Designing an antibody against the toxin YafO

YafO is the toxin of a type II toxin-antitoxin system, here from Pseudomonadaceae, and the sequence used may represent one domain of it. The site approached by the antibody consisted mainly of two stretches: one mixing acidic and hydrophobic residues, and another rich in lysine and arginine.

Target: MPSVKVSDLFKEVSDWYAFYTVFHDYKLFGDLPDFFGRDEPLDLADMRHIHLARTAKIQARWSREKRQFNRTTPIGEPENDYWLIYAYDDVAEEYLLLTITGPDAHNRKEWGSYLRTILAEIVEPWILGRWTYPDID

Starting antibody variable domains: VH: QVQLQQSGAELVKPGASVKLSCKASGYTSNNYWIYWVKQRPGQGLEWIGEIYPRNGDTNFNEKFKSKATLTVDKSSSTAYMQLSSLTSEDSAVYYCTRIGNRDYWGQGTLVTVSA VL: DIQMTQSPASLSVSVGETVTITCRASENIGINLAWYQQKQGKSPQLLVYAATKLADGVPSRFSGSGSGTQYSLKINSLQSEDFGSYYCQHDDNDTSTFGGGTKLEIK

Predicted starting complex, target first:
Amino acid sequence: MPSVKVSDLFKEVSDWYAFYTVFHDYKLFGDLPDFFGRDEPLDLADMRHIHLARTAKIQARWSREKRQFNRTTPIGEPENDYWLIYAYDDVAEEYLLLTITGPDAHNRKEWGSYLRTILAEIVEPWILGRWTYPDID
Amino acid sequence: QVQLQQSGAELVKPGASVKLSCKASGYTSNNYWIYWVKQRPGQGLEWIGEIYPRNGDTNFNEKFKSKATLTVDKSSSTAYMQLSSLTSEDSAVYYCTRIGNRDYWGQGTLVTVSA
Amino acid sequence: DIQMTQSPASLSVSVGETVTITCRASENIGINLAWYQQKQGKSPQLLVYAATKLADGVPSRFSGSGSGTQYSLKINSLQSEDFGSYYCQHDDNDTSTFGGGTKLEIK
Repeated sequence: MPSVKVSDLFKEVSDWYAFYTVFHDYKLFGDLPDFFGRDEPLDLADMRHIHLARTAKIQARWSREKRQFNRTTPIGEPENDYWLIYAYDDVAEEYLLLTITGPDAHNRKEWGSYLRTILAEIVEPWILGRWTYPDID
Repeated sequence: QVQLQQSGAELVKPGASVKLSCKASGYTSNNYWIYWVKQRPGQGLEWIGEIYPRNGDTNFNEKFKSKATLTVDKSSSTAYMQLSSLTSEDSAVYYCTRIGNRDYWGQGTLVTVSA
Repeated sequence: DIQMTQSPASLSVSVGETVTITCRASENIGINLAWYQQKQGKSPQLLVYAATKLADGVPSRFSGSGSGTQYSLKINSLQSEDFGSYYCQHDDNDTSTFGGGTKLEIK
């Protein structure tokens, strides 16, 4: 059974423990919350993202999207465009929660260098075994 | 270990109704659509309709709109399909499936309509 | 209503060959296309979703391609366990339609 860890960076996210709990149940038990959407790799090594529904209107629209892949954040509404960022080590079977990007999460110019920094400074050392994170109760 | 366990085979007379069940285990979320699919012997797959357990919303193939009724019991994680006014054309295997990042299919329920 | 025309209806091939199955939609369906495999006597299983995305656990010898109205499932280096029937499926928010199926028989 995979484990879910939380980076020091993720602990800076408001309500990080609630996000951790929901993410844990989703990945380990398939308990998809109504505010988690498309869950796919980023084009950044082992990093992945989940689209987040910030409003009841978006959540209602997503309920009609049968495949989770089609549950996307609105590009034309940058104030509602947020992603949960995480990494997965398939050898260790371990998830690492990293951050939430937004508003305007699709804006690669705004978020690209930030995510590349996270990859270099957090994810790559973690994959190589230079960092470990404790279990969360 | 997501599993969809379907009810056992049914032998029924023309004109009767039958209620098929699909019990989900290994997950508890109501945010996955459940499809129902028909397959007659030696034939292809035919979509009947679907239900969203969170709110009970349904969509149907127009062919089955008057034939099938879809419901869910959230407390038991069980979806149901009732087929009414059965004819020999309704003799088939009926599948339920959960749609998400992965799809999971039940084992199918054989319904035989025979005088 | 959207119609899905799948071809061929059946195909007899040898292990190791490359197989392509096609599916044509009566109108543009974008990425709303899935492929399923059904082995004899078993439930169907998802192979491809969103036209090109390989489902978890599906061997890399399977691939989906296409857009608009023309879609293909390709099986490279066919294995004996690939025997069975294959179905495309259009699936949008309101409706779903399966193709007629392709029966793949090992020669």

Nothing was measured in the laboratory; all structures and binding effects were computed. Residues are numbered sequentially along each chain, with antibody residues labelled heavy or light.

In the starting model, the first heavy-chain binding loop, CDR-H1, lay along target G30 to D34. Target K66 sat against heavy W33 and Y35 and formed salt bridges with heavy E50 and light D91. Target R67 paired with heavy D103, while target F69 rested against the light chain. A script chose the edits, and each step was compared with the current lead, initially this starting design.

Step 1, light D94E in CDR-L3, was predicted to be harmless, with no real gain. The aspartate only grazed target K66, and so did the glutamate. Lengthening the side chain while keeping its charge created no firmer contact, and the edit was not kept.

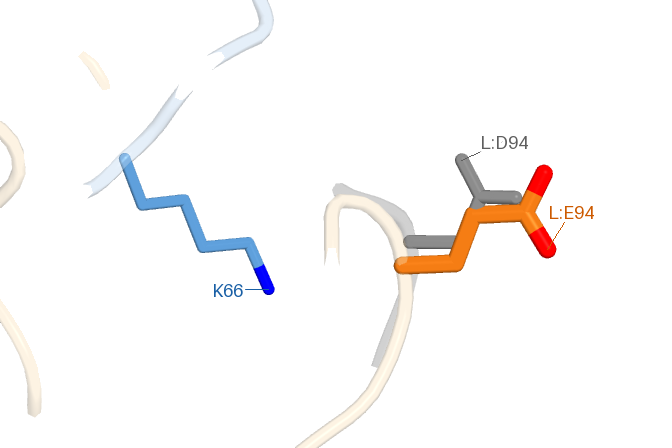
Light D94E beside target K66, with the old side chain in gray, the new one in orange and the target in blue. Throughout, dashed lines are the polar contacts of just the one model drawn; the discussion ignores those that don't recur across predictions.

In step 2, heavy Y32F in CDR-H1 was predicted to be harmful. The tyrosine had rested against target G30 and L32 and hydrogen-bonded to the G30 backbone. Phenylalanine, which lacks the hydroxyl, kept only the L32 contact. Heavy I99 picked up a contact with target K66, but this apparently did not make up for the loss, and the tyrosine stayed.

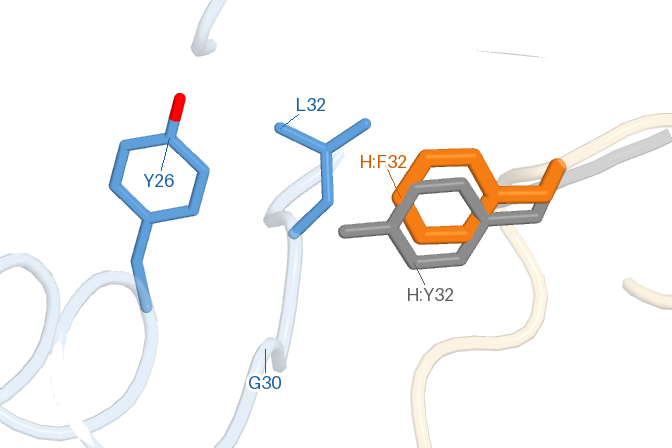
Heavy Y32F with target Y26, G30 and L32.

Step 3 changed the next residue with heavy W33R, which was predicted to be very harmful. Tryptophan had lain against target K66 and hydrogen-bonded to the backbone of target S63. The edited antibody could not be placed reliably, so its contacts were unknown. Replacing a broad aromatic surface with a positive charge beside a lysine was a plausible cause. The edit was dropped.

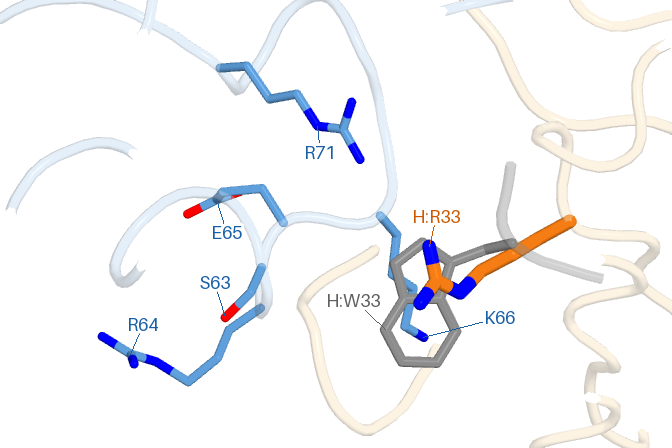
Heavy W33R with target S63, R64, E65, K66 and R71.

Heavy W33F + heavy D103W, in step 4, was also predicted to be very harmful and was discarded. Again, no dependable model of the complex emerged. Phenylalanine is aromatic but cannot supply tryptophan's hydrogen bond to target S63, and the CDR-H3 edit removed the charge that had paired with target R67. Either change, or both, could have been responsible.

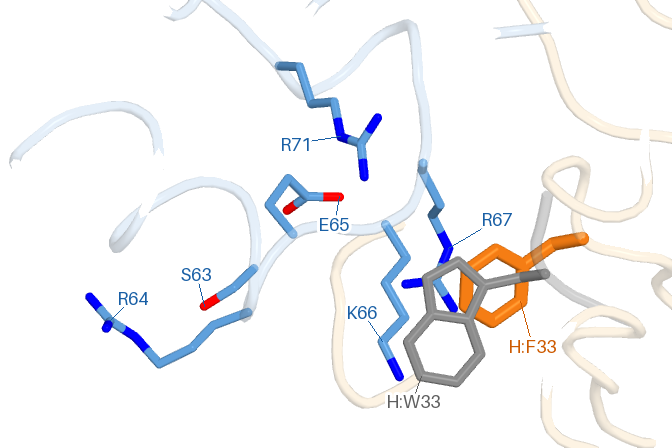
Heavy W33F with target S63, R64, E65, K66, R67 and R71.

Step 5 tried heavy S29L in CDR-H1, and the predicted effect was harmful. Serine had touched target D31 and L32 and hydrogen-bonded to the L32 backbone, whereas leucine made no lasting contact. Heavy N31 also lost its contact with target D34, and light Y49 its bond to target E40, although heavy I99 gained contact with target K66. The small polar side chain seemed to suit this arrangement of the loop, and the current lead was unchanged.

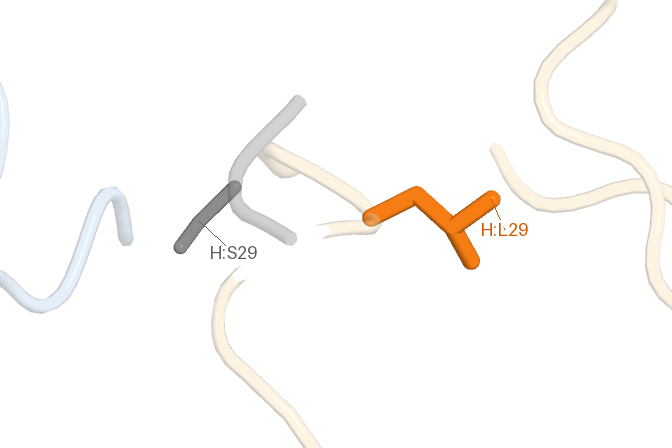
Heavy S29L, with the old binder laid onto the new pose and no target residue close enough to draw.

For step 6, heavy Y27R in the same loop was predicted to be harmless but no improvement. The tyrosine had leaned on target G30, while arginine formed salt bridges with target D25 and D31. Meanwhile, heavy T28 lost its hydrogen bonds to D31. The new charge pairs may simply have replaced interactions of similar value, and the edit was not carried forward.

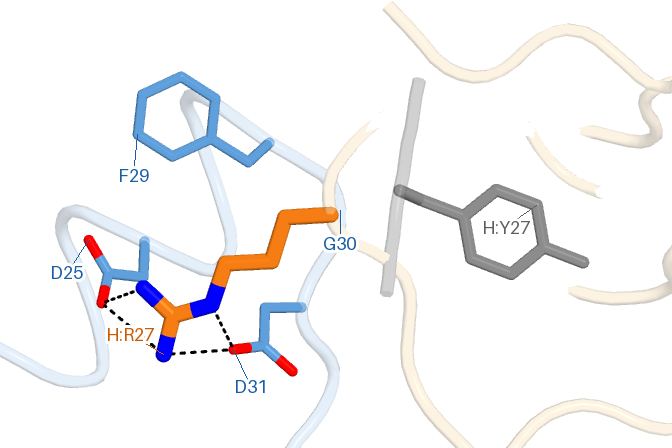
Heavy Y27R with target D25, F29, G30 and D31.

Step 7 combined light Y49F + light T52S, which was predicted to be helpful and became the current lead. At light framework position 49, tyrosine had hydrogen-bonded to target E40 and touched target F69. Phenylalanine gave up the bond and lay against both target R67 and F69, suggesting that the ring mattered more here than the hydroxyl. Light position 52, in CDR-L2, had no consistent contact before or after, though the two edits were never separated.

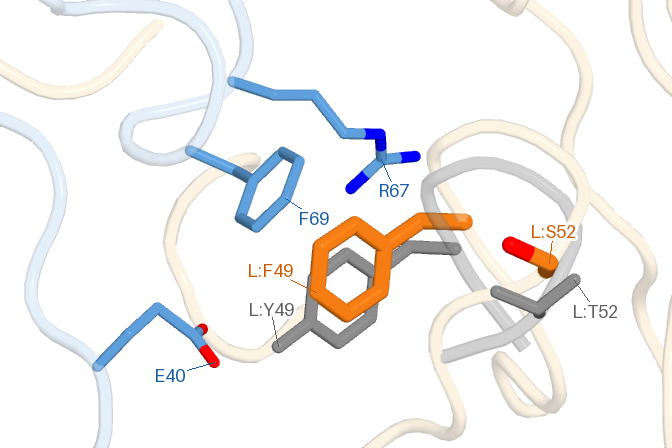
Light Y49F + light T52S with target E40, R67 and F69.

In step 8, heavy N31G + heavy R102M + light I31R was predicted to be harmless, leaving the current lead in place. In CDR-H1, asparagine had bonded to the backbone of target L32 and touched L32 and D34; glycine only brushed target L32 and R71. The other two positions, in CDR-H3 and CDR-L1, made no persistent contact either way. Heavy Y52 gained a hydrogen bond to target D34, and heavy R54 engaged target D31 and the L32 backbone, while heavy T28 and S29 lost contacts with that stretch. Gains and losses appeared to cancel.

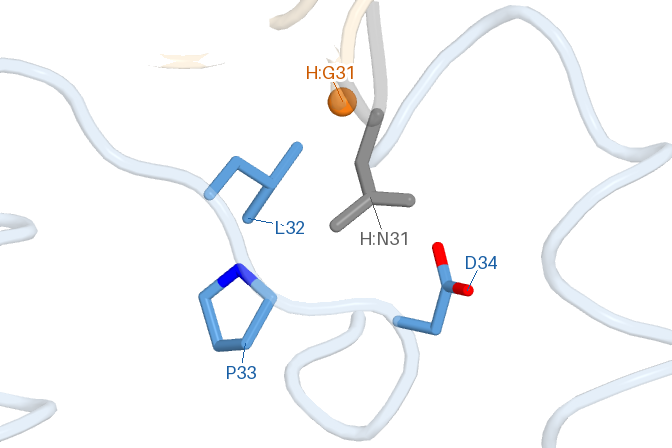
Heavy N31G with target L32, P33 and D34.

Step 9, heavy Y32N + heavy Y52T + heavy N101I, altered all three heavy-chain binding loops and was predicted to be harmful. Asparagine at position 32 only skimmed the target loop that tyrosine had bonded to, and threonine at 52 lost the contact with target S63. Position 101 moved from target Q68 to target Y26. The antibody shifted on the target, rearranging its CDR-H1 contacts. Losing two aromatic rings may have unseated it, but no single edit could be blamed, and none was kept.

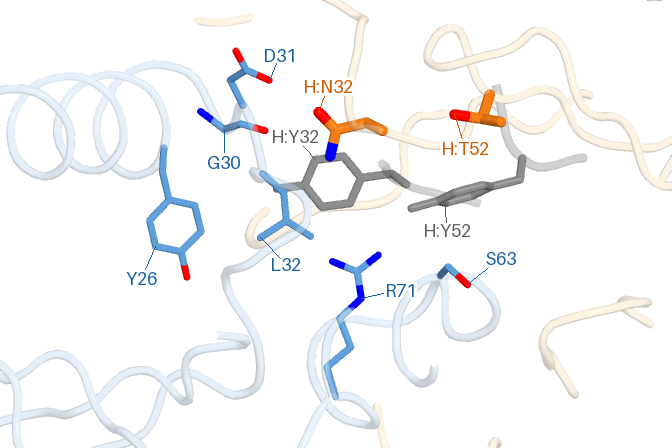
Heavy Y32N + heavy Y52T with target Y26, G30, D31, L32, S63 and R71.

Heavy D103T, tested alone in step 10, was predicted to be harmful and was set aside. The aspartate's salt bridge with target R67 gave way to a glancing contact. Light F49 also lost touch with R67, and heavy W33 lost its bond to target S63. A negative charge here probably helped hold the arginine and its neighbours in position.

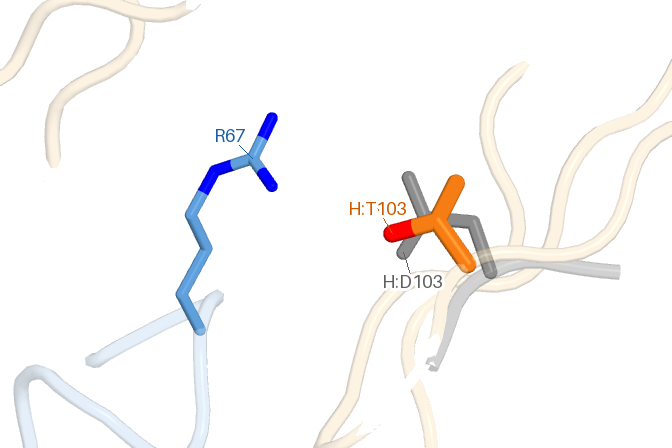
Heavy D103T with target R67.

Step 11 brought heavy T28K + light A50W + light K53V, a combination predicted to be very harmful. Threonine's hydrogen bond to target D31 became a faint lysine contact, despite the opposite charges. In CDR-L2, tryptophan kept alanine's contact with target F69 and added target N70, while valine still touched F69 but lost lysine's salt bridge with target E40. New contacts from heavy G100 and light L46 to target R67 did not rescue the design. Lost polar interactions or the added bulk could have explained the result, and all three edits were dropped.

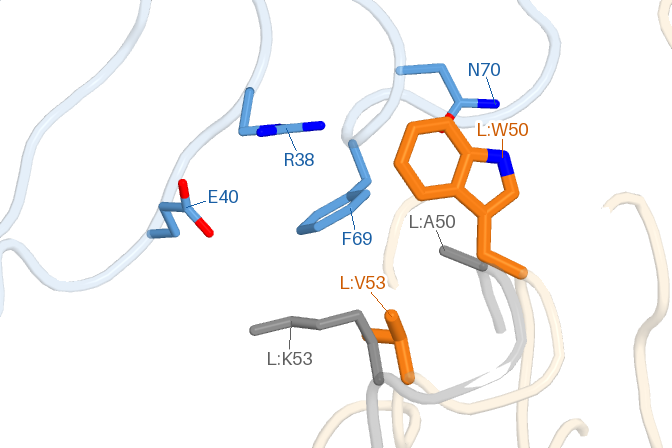
Light A50W + light K53V with target R38, E40, F69 and N70.

In step 12, heavy S29N + heavy W33D + heavy I99Y was likewise predicted to be very harmful and was rejected. The original residues had spanned both parts of the site: serine at target D31 and L32, tryptophan at target S63 and K66, and the CDR-H3 isoleucine at target K66 and R67. The new complex was too uncertain to interpret. Every variant lacking heavy W33 had ended this way, which pointed to the tryptophan without clearing the other edits.

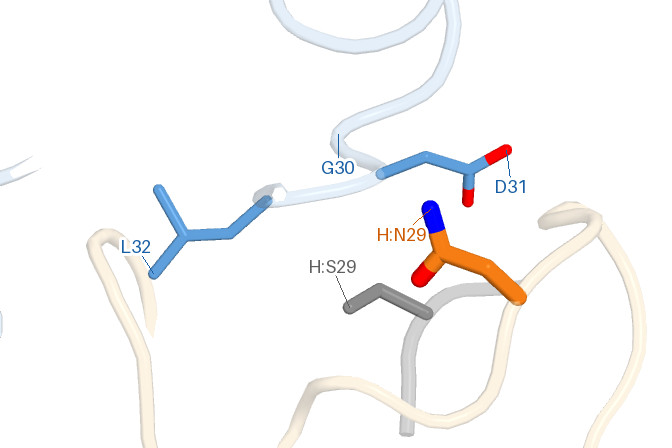
Heavy S29N with target G30, D31 and L32.

Step 13, heavy N31G + light I31R + light D92R, was predicted to be helpful and became the current lead. Glycine again gave up asparagine's bond to target L32. Light R31 just reached target N70, and light R92 in CDR-L3 lost that position's backbone bond to target K66. Elsewhere, heavy T28 swapped its hydrogen bond to target D31 for packing and formed a backbone-to-backbone bond with target F29. Heavy Y52 bonded to target D34, and heavy S29 let go of target D31 and L32. Glycine's flexibility may have let CDR-H1 settle differently. However, the first two edits had brought no gain alongside heavy R102M in step 8, so the credit belonged to the combination.

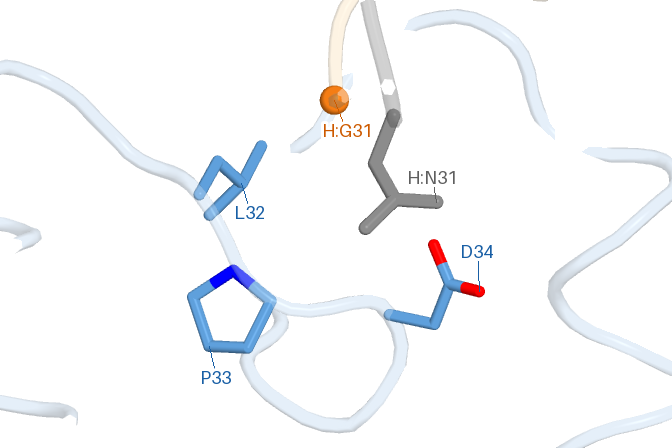
Heavy N31G alongside target L32, P33 and D34.

Step 14 repeated heavy S29L, which this time was predicted to be very helpful and was kept. Neither serine nor leucine held a stable target contact, so direct contacts did not explain the gain. Nearby, heavy T28 added a hydrogen bond to the backbone of target F29 and heavy N30 bonded to target D31, while heavy Y32 lost its bond to target G30. In step 5, this edit had removed a serine that was engaging the target. With those contacts already gone, leucine may have been free to favor a better loop shape.

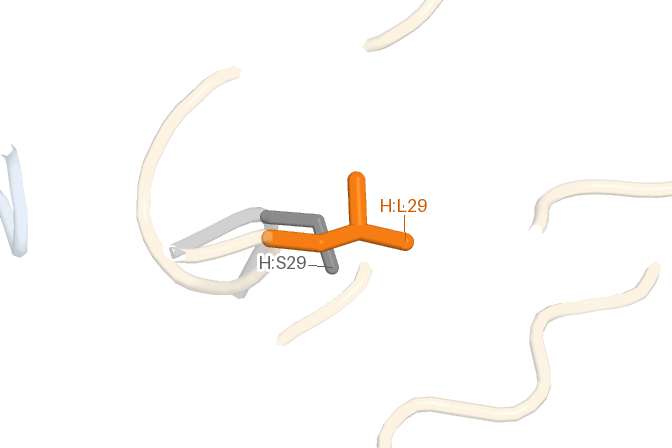
Heavy S29L, with no target residue close enough to draw.

The best design overall carried heavy S29L + heavy N31G + light I31R + light Y49F + light T52S + light D92R. It was predicted to be far better than the start, with a confidently modelled interface.

Final sequences: VH: QVQLQQSGAELVKPGASVKLSCKASGYTLNGYWIYWVKQRPGQGLEWIGEIYPRNGDTNFNEKFKSKATLTVDKSSSTAYMQLSSLTSEDSAVYYCTRIGNRDYWGQGTLVTVSA VL: DIQMTQSPASLSVSVGETVTITCRASENIGRNLAWYQQKQGKSPQLLVFAASKLADGVPSRFSGSGSGTQYSLKINSLQSEDFGSYYCQHDRNDTSTFGGGTKLEIK

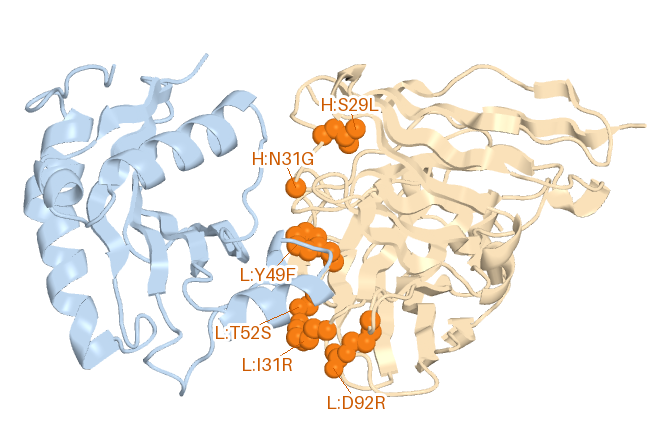
The whole final complex, with the target in pale blue, the binder in pale orange and side chains that differ from the start as orange spheres.

Taken together, the predictions favored surrounding target K66 and R67 with both acidic and hydrophobic side chains. In the final model, heavy W33, Y35 and I99 lay against K66, while heavy E50 and light D94 balanced its charge. Heavy D103 paired with R67, supported by hydrogen bonds from light Y36 and the heavy G100 backbone. Around target F69, the favored arrangement had a plain aromatic ring at light 49, a small residue at light 50 and a lysine at light 53 that reached target E40.

Along target F29 to D34, the predictions favored polar partners at heavy T28, N30, Y52 and R54, with tyrosine at heavy 32 against target L32. Leucine at heavy 29 was favored only in the rearranged loop that carried glycine at heavy 31. They argued against replacing heavy W33 or Y32, removing the charge of heavy D103, or making the combined change of lysine at heavy 28, bulk at light 50 and no charge at light 53.